# Designing a minibinder for a rubrerythrin-domain protein

The target is a rubrerythrin diiron-binding domain-containing protein from Candidatus Thermoplasmatota, possibly just one domain of it.

Target sequence: MCSVKRKTEGFYTANEITPSMNNTDLKITTQEEFLSLFGKAYWLETQFENIMQWQAYMTIKNENYRNALFQISHDSEKHKIILTQLITHLKEVTVKNLEDYAGLKEKEIDFKGKWDEEIITELLKNEHLALDLYTKLHTFTDKEFLKKIWTGSNSDQFFKHLEFLIKEEKKHITLLTPLAGKLERIL

Starting 64-residue minibinder: MNKEIYKKAIELIEKYGIETAFKILTKYGMSVYQIIAIIKYYKGEITEEELEKIFKEVYKEYNQ

This is the structural model for those sequences.
């Protein structure tokens, strides 16, 4: 593995997390493909997003933006609960497996010196990445493959939960987009 | 019992500052949502009753 090819300096870029799927590789039919995407989504929601939200809340000065972040942090807690429940249905998948598959480590995030709207823009990038990951999992996870790795008879729950998570990410994008747009007017 | 949790969190904030308290509280499993709610209460932005409702809500979400 080219483990030293790319050093992260306290954050992960969209390119480092972006799945490499394209239309000619439509179905997710192996555990490796699945864990690559699901592990990234899990890490994003349970570790990286928490650090970003905390640093953003502590740095942002606009009270309305801080209130929006507070509401989003509640949604993020619910998303973590959902992902944890999904893991309990996945055969031979553990939190440790997912963290190892993601290949991403906790990094310090520092918004010091950034304008509120710049911080909101960084949060928006994260919401779009989450939306992309959930959409790919929802659209391309092969149903027969999922049944093989799912415990019990209710594997359709996976897709229903992803539909909810997709709706939630779109909600967050709608909430944050106007707040980032004010940066365009300043510049 | 629930009151003891955020009273201890406030003691940590007063003793060590908000940044250090955050690091300690996340190690105890407290969510960013809960920690921000405590900070809002500490700064007088929400009442103790509002804070208690938030913690009861999170408890219900985990036990659903």
């Amino acid at each position: 593995m080219c483990s030293v090819k790319r050093k992260t300096e306290g954050f992960y870029t969209a390119n480092e997390i972006t799945p490499s799927m394209n239309n000619t590789d439509l179905k997710i039919t192996t555990q490796e493909e699945f864990l690559s995407l699901f592990g990234k989504a899990y890490w994003l929601e349970t570790q990286f997003e928490n650090i970003m939200q905390w640093q953003a809340y502590m740095t942002i000065k606009n009270e309305n933006y801080r209130n929006a972040l507070f509401q989003i942090s509640h949604d993020s807690e619910k998303h973590k609960i959902i992902l944890t429940q999904l893991i309990t249905h996945l055969k031979e998948v553990t939190v440790k497996n997912l963290e190892d598959y993601a290949g991403l480590k906790e990094k310090e995030i520092d918004f010091k010196g950034k304008w509120d709207e710049e911080i909101i823009t960084e949060l928006l990038k994260n919401e779009h990445l989450a939306l992309d990951l959930y959409t790919k999992l929802h659209t391309f996870t092969d149903k027969e493959f999922l049944k093989k790795i799912w415990t019990g008879s209710n594997s359709d729950q996976f897709f229903k939960h992803l539909e909810f998570l997709i709706k939630e990410e779109k909600k967050h994008i709608t909430l944050l987009t106007p707040l980032a747009g004010k940066l365009e007017r300043i510049l | 019992m629930n009151k003891e949790i955020y009273k201890k969190a406030i003691e940590l904030i007063e003793k060590y500052g908000i940044e250090t308290a955050f690091k300690i509280l996340t190690k105890y499993g407290m969510s960013v949502y809960q920690i921000i709610a405590i900070i809002k209460y500490y700064k007088g932005e929400i009442t103790e009753e509002e804070l208690e409702k938030i913690f009861k809500e999170v408890y219900k979400e985990y036990n659903q």

The site is a helical surface with aromatic residues (W54, Y57, F70, H74) and polar or charged ones (N50, Q53, S73, E77, K78). All structures and effects on binding here are computed, not measured. Every change is to the binder, and each mutant is compared with the parent sequence, the best design so far.

## The loop and third helix

Q: What's the verdict on E to H at position 45?

A: Unfavourable, with much weaker predicted binding. The binder's loop residue E45 lies near the target's E63, so removing a like charge might seem helpful. Yet the mutant cannot be placed reliably, which the contacts do not explain.

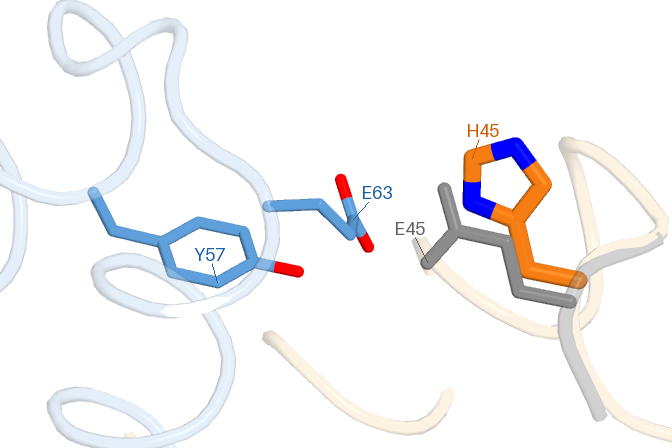
E to H at position 45 near target Y57 and E63, with the old side chain gray, the new one orange and target residues blue. These views use one predicted model apiece and draw its polar contacts as dashes; the discussion ignores those that don't recur across predictions.

Q: Does I to M at position 36 weaken predicted binding?

A: No, it is about unchanged. In the binder's third helix, I36 rests against target Y57 and F70. The longer methionine also reaches Q53 and S73, to no clear benefit, so the parent stays.

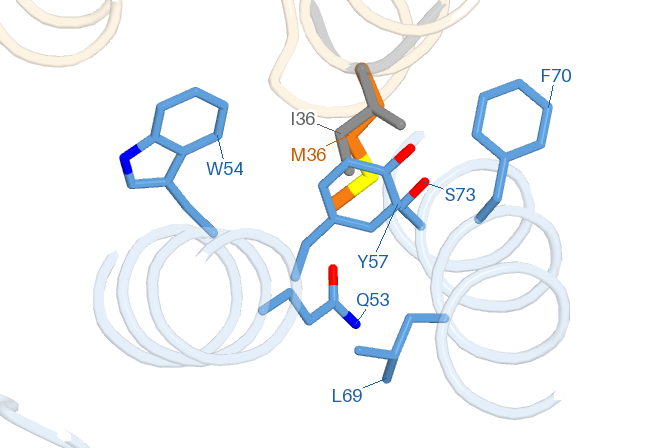
I to M at position 36, with target Q53, W54, Y57, F70 and S73.

## The two ends of the site

Q: Evaluate Y to F at position 33 with Y to M at 62: better, worse or equivalent?

A: A worse binder, by prediction, with no dependable pose. Binder Y33 normally meets target F70, S73 and H74, while Y62, in the fourth helix, meets E77 and I81. Both changes remove a hydroxyl near polar residues, and either could be responsible.

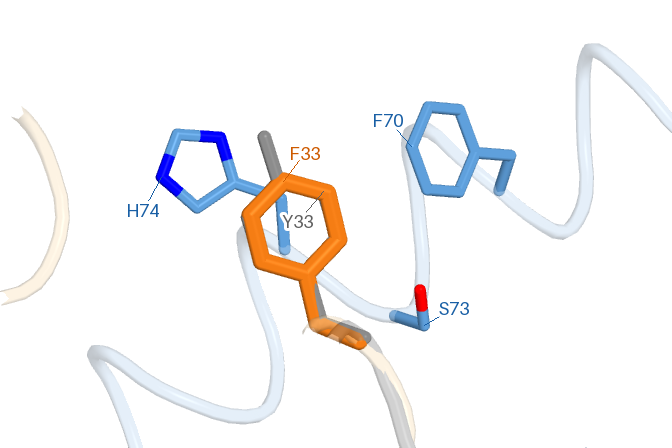
Y to F at position 33, with target F70, S73 and H74.

Q: Does Y to Q at position 28 with V to T at 32 favour binding or disfavour it?

A: Neither, the prediction suggests. Position 28 makes no lasting contact either way. Binder V32 touches target N50, whereas threonine hydrogen-bonds to it and also reaches Q53, W54 and S73. The binder's second helix gains some contacts, but I18 and E19 lose target W54, and A37 loses F70. These shifts may cancel, and the parent stays.

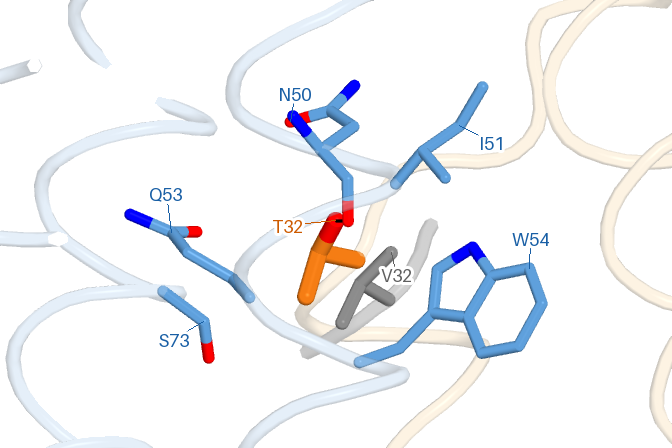
V to T at position 32, with target N50, Q53, W54 and S73.

## Around the target's W54 and F70

Q: Do F to Y at position 22, Y to H at 33 and E to N at 45 leave binding unchanged?

A: No, predicted binding drops sharply and the pose becomes uncertain. The changes add a hydroxyl to the second-helix ring beside target W54, shrink the ring against F70 and neutralise the loop near E63. Their effects cannot be separated here.

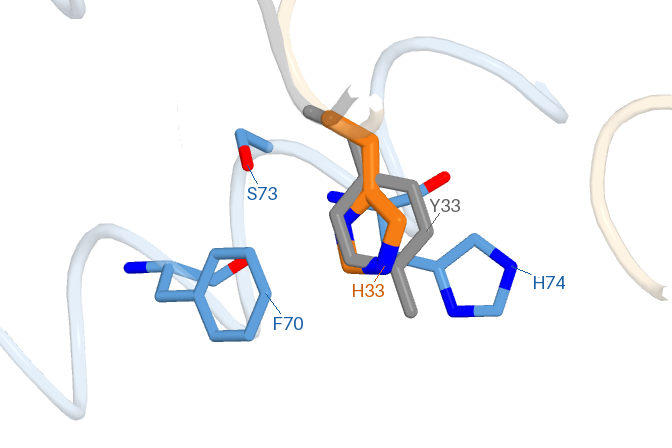
Y to H at position 33, overlaid on the parent's pose, with target F70, S73 and H74.

Q: What's the verdict on E to F at position 19, F to Q at 22 and Y to Q at 33?

A: Strongly unfavourable in the prediction, with no settled placement. Phenylalanine cannot make binder E19's hydrogen bond to target W54, and glutamines replace the rings facing W54 and F70. Any of these losses could contribute.

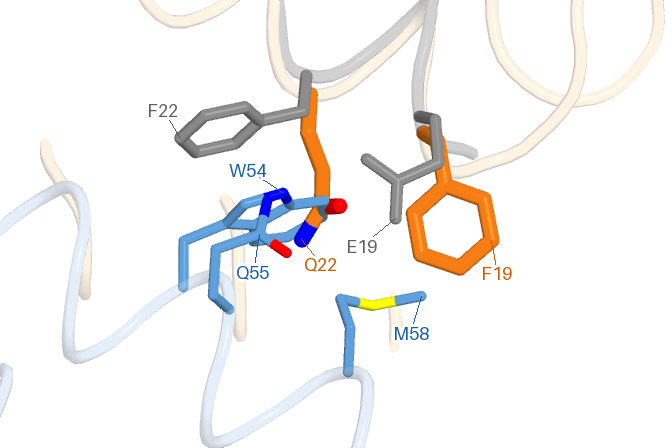
E to F at position 19 and F to Q at 22, overlaid on the parent's pose, with target W54, Q55 and M58.

Q: Do F to Q at position 22, S to I at 31 and I to T at 36 weaken predicted binding?

A: Yes, greatly, and the complex is poorly defined. Two nonpolar contacts with target W54, Y57 and F70 give way to polar side chains, while a bulky, greasy one replaces the loop serine beside target E77. Each is a plausible mismatch.

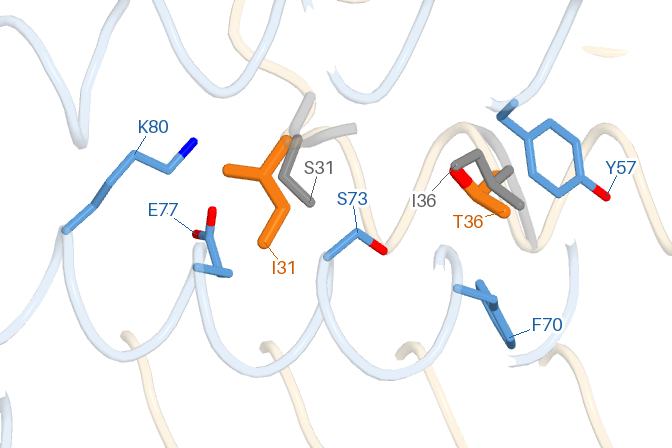
I to T at position 36 and S to I at 31, overlaid on the parent's pose, with target Y57, F70 and E77.

Q: Evaluate E to F at position 19, E to A at 45 and E to Q at 61: better, worse or equivalent?

A: A far worse predicted binder, without a trustworthy pose. Three glutamates go at once, including E19, hydrogen-bonded to target W54, and E61, hydrogen-bonded to target H74 beside K78. The mutant also changes position 45, already costly with histidine, so the cause is unclear.

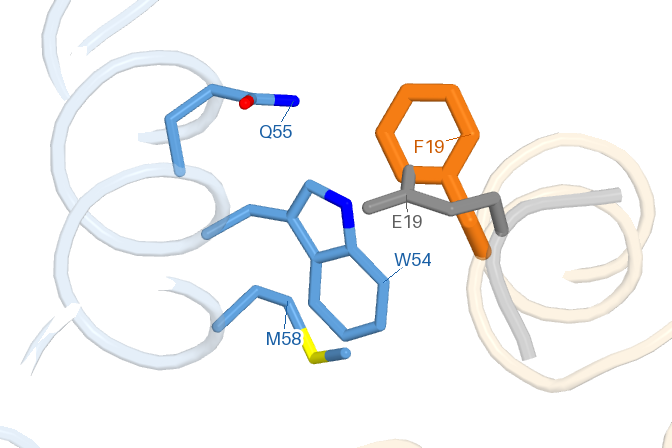
E to F at position 19, overlaid on the parent's pose, with target W54, Q55 and M58.

Q: Do F to A at position 22, I to A at 36 and E to S at 57 favour binding or disfavour it?

A: They heavily disfavour it in the model, which finds no reliable arrangement. The original side chains cover target W54, Y57, F70 and H74, and the short replacements probably leave gaps.

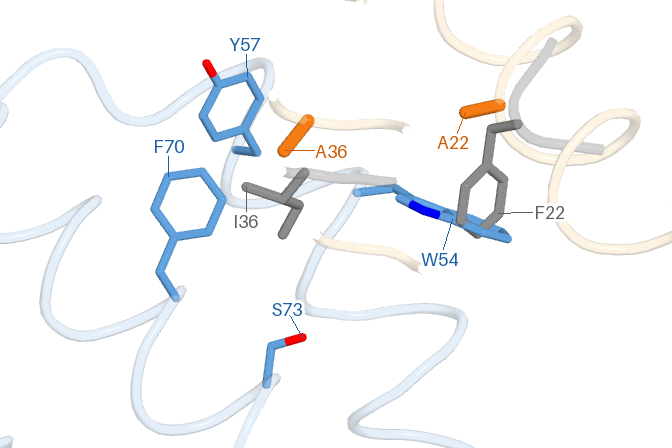
I to A at position 36 and F to A at 22, with target W54, Y57 and F70.

Q: Do F to A at position 22, Y to S at 33 and I to A at 36 leave binding unchanged?

A: No, expected binding falls steeply, and the binder's position is again unresolved. Much of the bulk facing target W54, Y57 and F70 is gone, likely leaving too little surface to bury those rings.

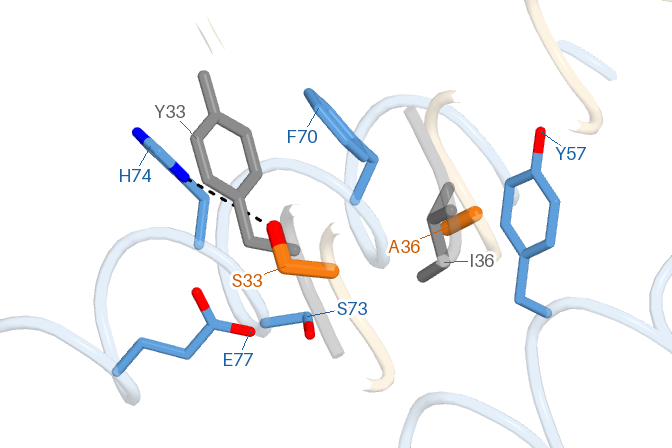
Y to S at position 33 and I to A at 36, with target Y57, F70 and H74.

Q: What's the verdict on K to F at position 40?

A: Unfavourable, with far weaker predicted binding and no firm pose. Binder K40, in the third helix, lies against target F70. A second ring might look suitable, but the spot may need lysine's flexibility or charged tip.

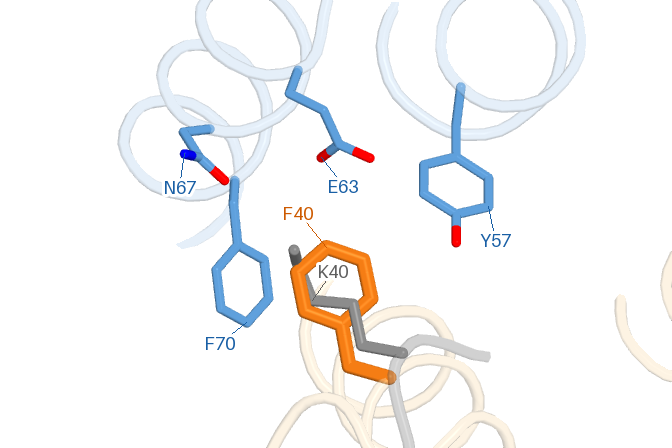
K to F at position 40, with target Y57, E63, N67 and F70.

Q: Does F to Y at position 22 weaken predicted binding?

A: No, it strengthens it, and this mutant becomes the parent sequence. Both rings sit against target W54, so the contacts do not explain the gain. The earlier triple mutant containing Y22 probably suffered from its other changes.

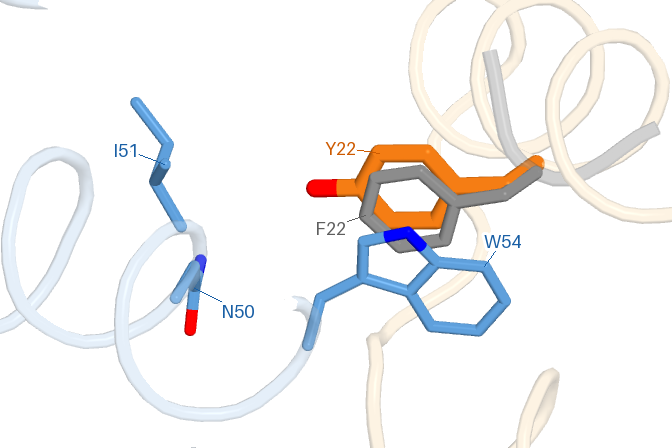
F to Y at position 22, with target N50, I51 and W54.

Q: Evaluate I to D at position 36, A to S at 37 and K to V at 40: better, worse or equivalent?

A: Predicted to be much worse, with an uncertain pose. All three positions touch target F70 in the parent, and I36 also meets W54 and Y57. Burying aspartate among rings is probably costly, though the other changes may share the blame.

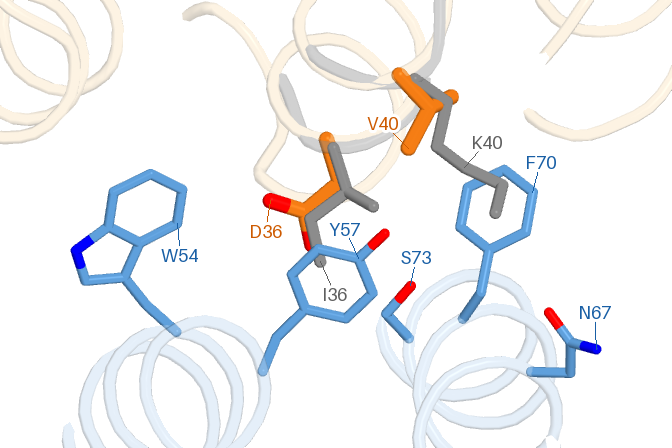
I to D at position 36 and K to V at 40, overlaid on the parent's pose, with target W54, Y57 and F70.

## The target's polar border and neighbouring rings

Q: Does V to T at position 32 favour binding or disfavour it?

A: Neither, as modelled. Where valine touches target N50, threonine hydrogen-bonds to its backbone and meets W54. However, binder Y62 loses a hydrogen bond to target E77, and binder E61 nears that like charge, perhaps offsetting the gain. The parent stays.

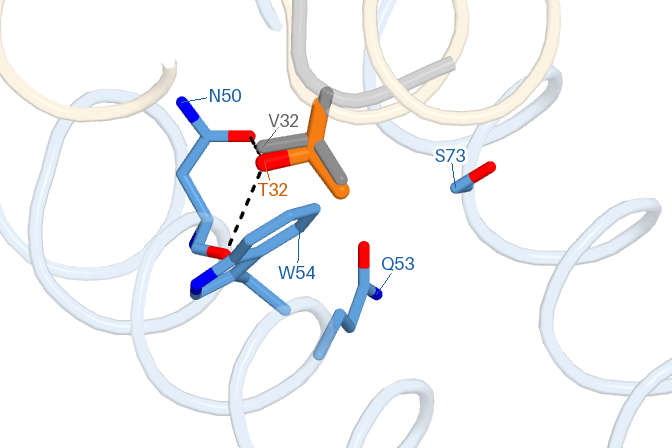
V to T at position 32, with target N50, Q53, W54 and S73.

Q: Does E to K at position 61 leave binding unchanged?

A: No, predicted binding goes down a long way. In the binder's fourth helix, E61 hydrogen-bonds to target H74 and lies against K78. Lysine only grazes them, and binder Y62 loses its packing against E77. Repulsion from K78 is a likely cause.

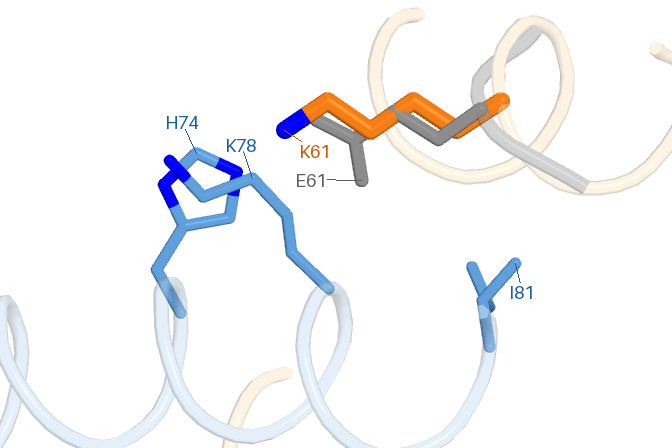
E to K at position 61, with target H74, K78 and I81.

Q: What's the verdict on S to G at position 31 with Q to L at 34?

A: Favourable: predicted binding improves, and both changes enter the parent sequence. Serine rests on target E77, whereas glycine only brushes it and N50. Position 34 has no persistent contact either way. Binder V32 gains a backbone hydrogen bond to target N50, perhaps because the loop settles differently, but neither change is tested alone.

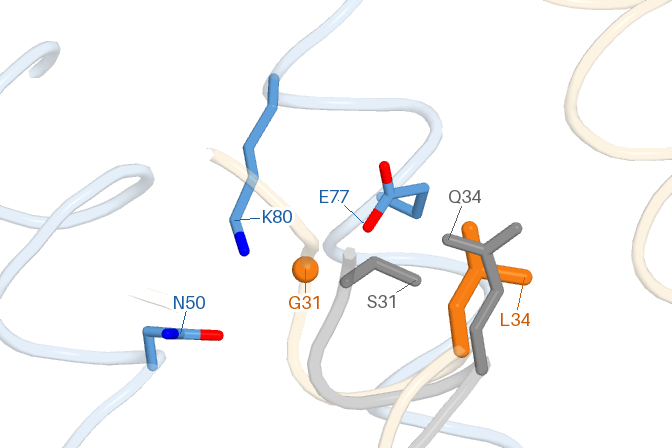
S to G at position 31 and Q to L at 34, with target N50, E77 and K80.

Q: Do V to T at position 32, I to L at 36 and E to Q at 57 weaken predicted binding?

A: No, it is stronger, and all three are kept. Binder T32 retains valine's backbone hydrogen bond to target N50 and adds two more to that residue. L36 meets W54 as well as Y57 and F70, while Q57 largely lets go of H74. Binder K40 gains a hydrogen bond to target Y57, E61 gains packing against H74, and I35 loses W54. No single change can be credited, especially as threonine alone was neutral in an earlier parent.

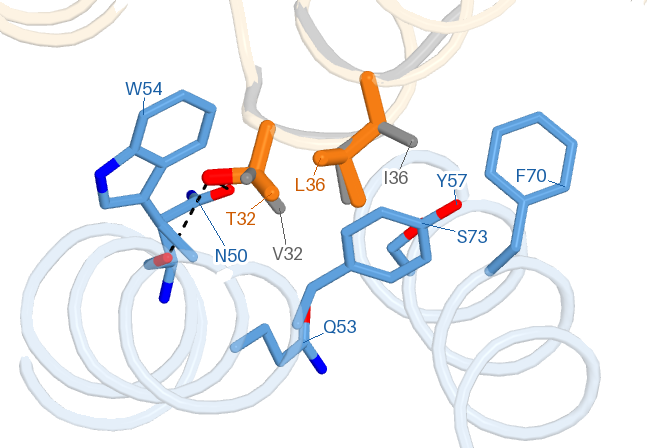
V to T at position 32 and I to L at 36, with target N50, W54, Y57 and F70.

## What the target wants

That last mutant is the best overall, with a confidently modelled interface and far better predicted binding than the start. It carries Y22, G31, T32, L34, L36 and Q57.

Final sequence: MNKEIYKKAIELIEKYGIETAYKILTKYGMGTYLILAIIKYYKGEITEEELEKIFKQVYKEYNQ

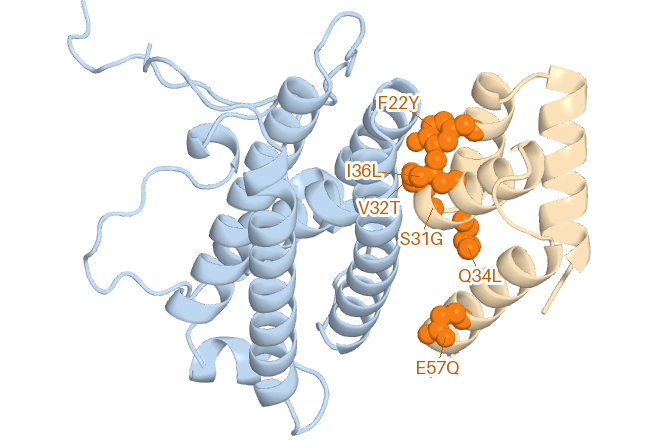
The final complex, with the target pale blue, the binder pale orange and side chains that differ from the start as orange spheres.

The predictions favour covering the target's W54, Y57 and F70 with substantial, mostly nonpolar side chains. On the binder, that means tyrosine at 22 and 33, and leucine, isoleucine or methionine at 36, supported by I18, A37, I39 and I54.

Around this core they favour polar partners: binder K40 for target Y57, E61 for H74 and K78, and Y62 for E77. Threonine at 32 suits target N50, though it appears in an improved design only alongside other changes, as do G31 and L34.

They disfavour lysine at binder position 61, phenylalanine at 40 and histidine at 45, each tested alone. Small or polar aliphatic replacements at 22, 33 and 36 also look best avoided, although that evidence comes only from combined changes.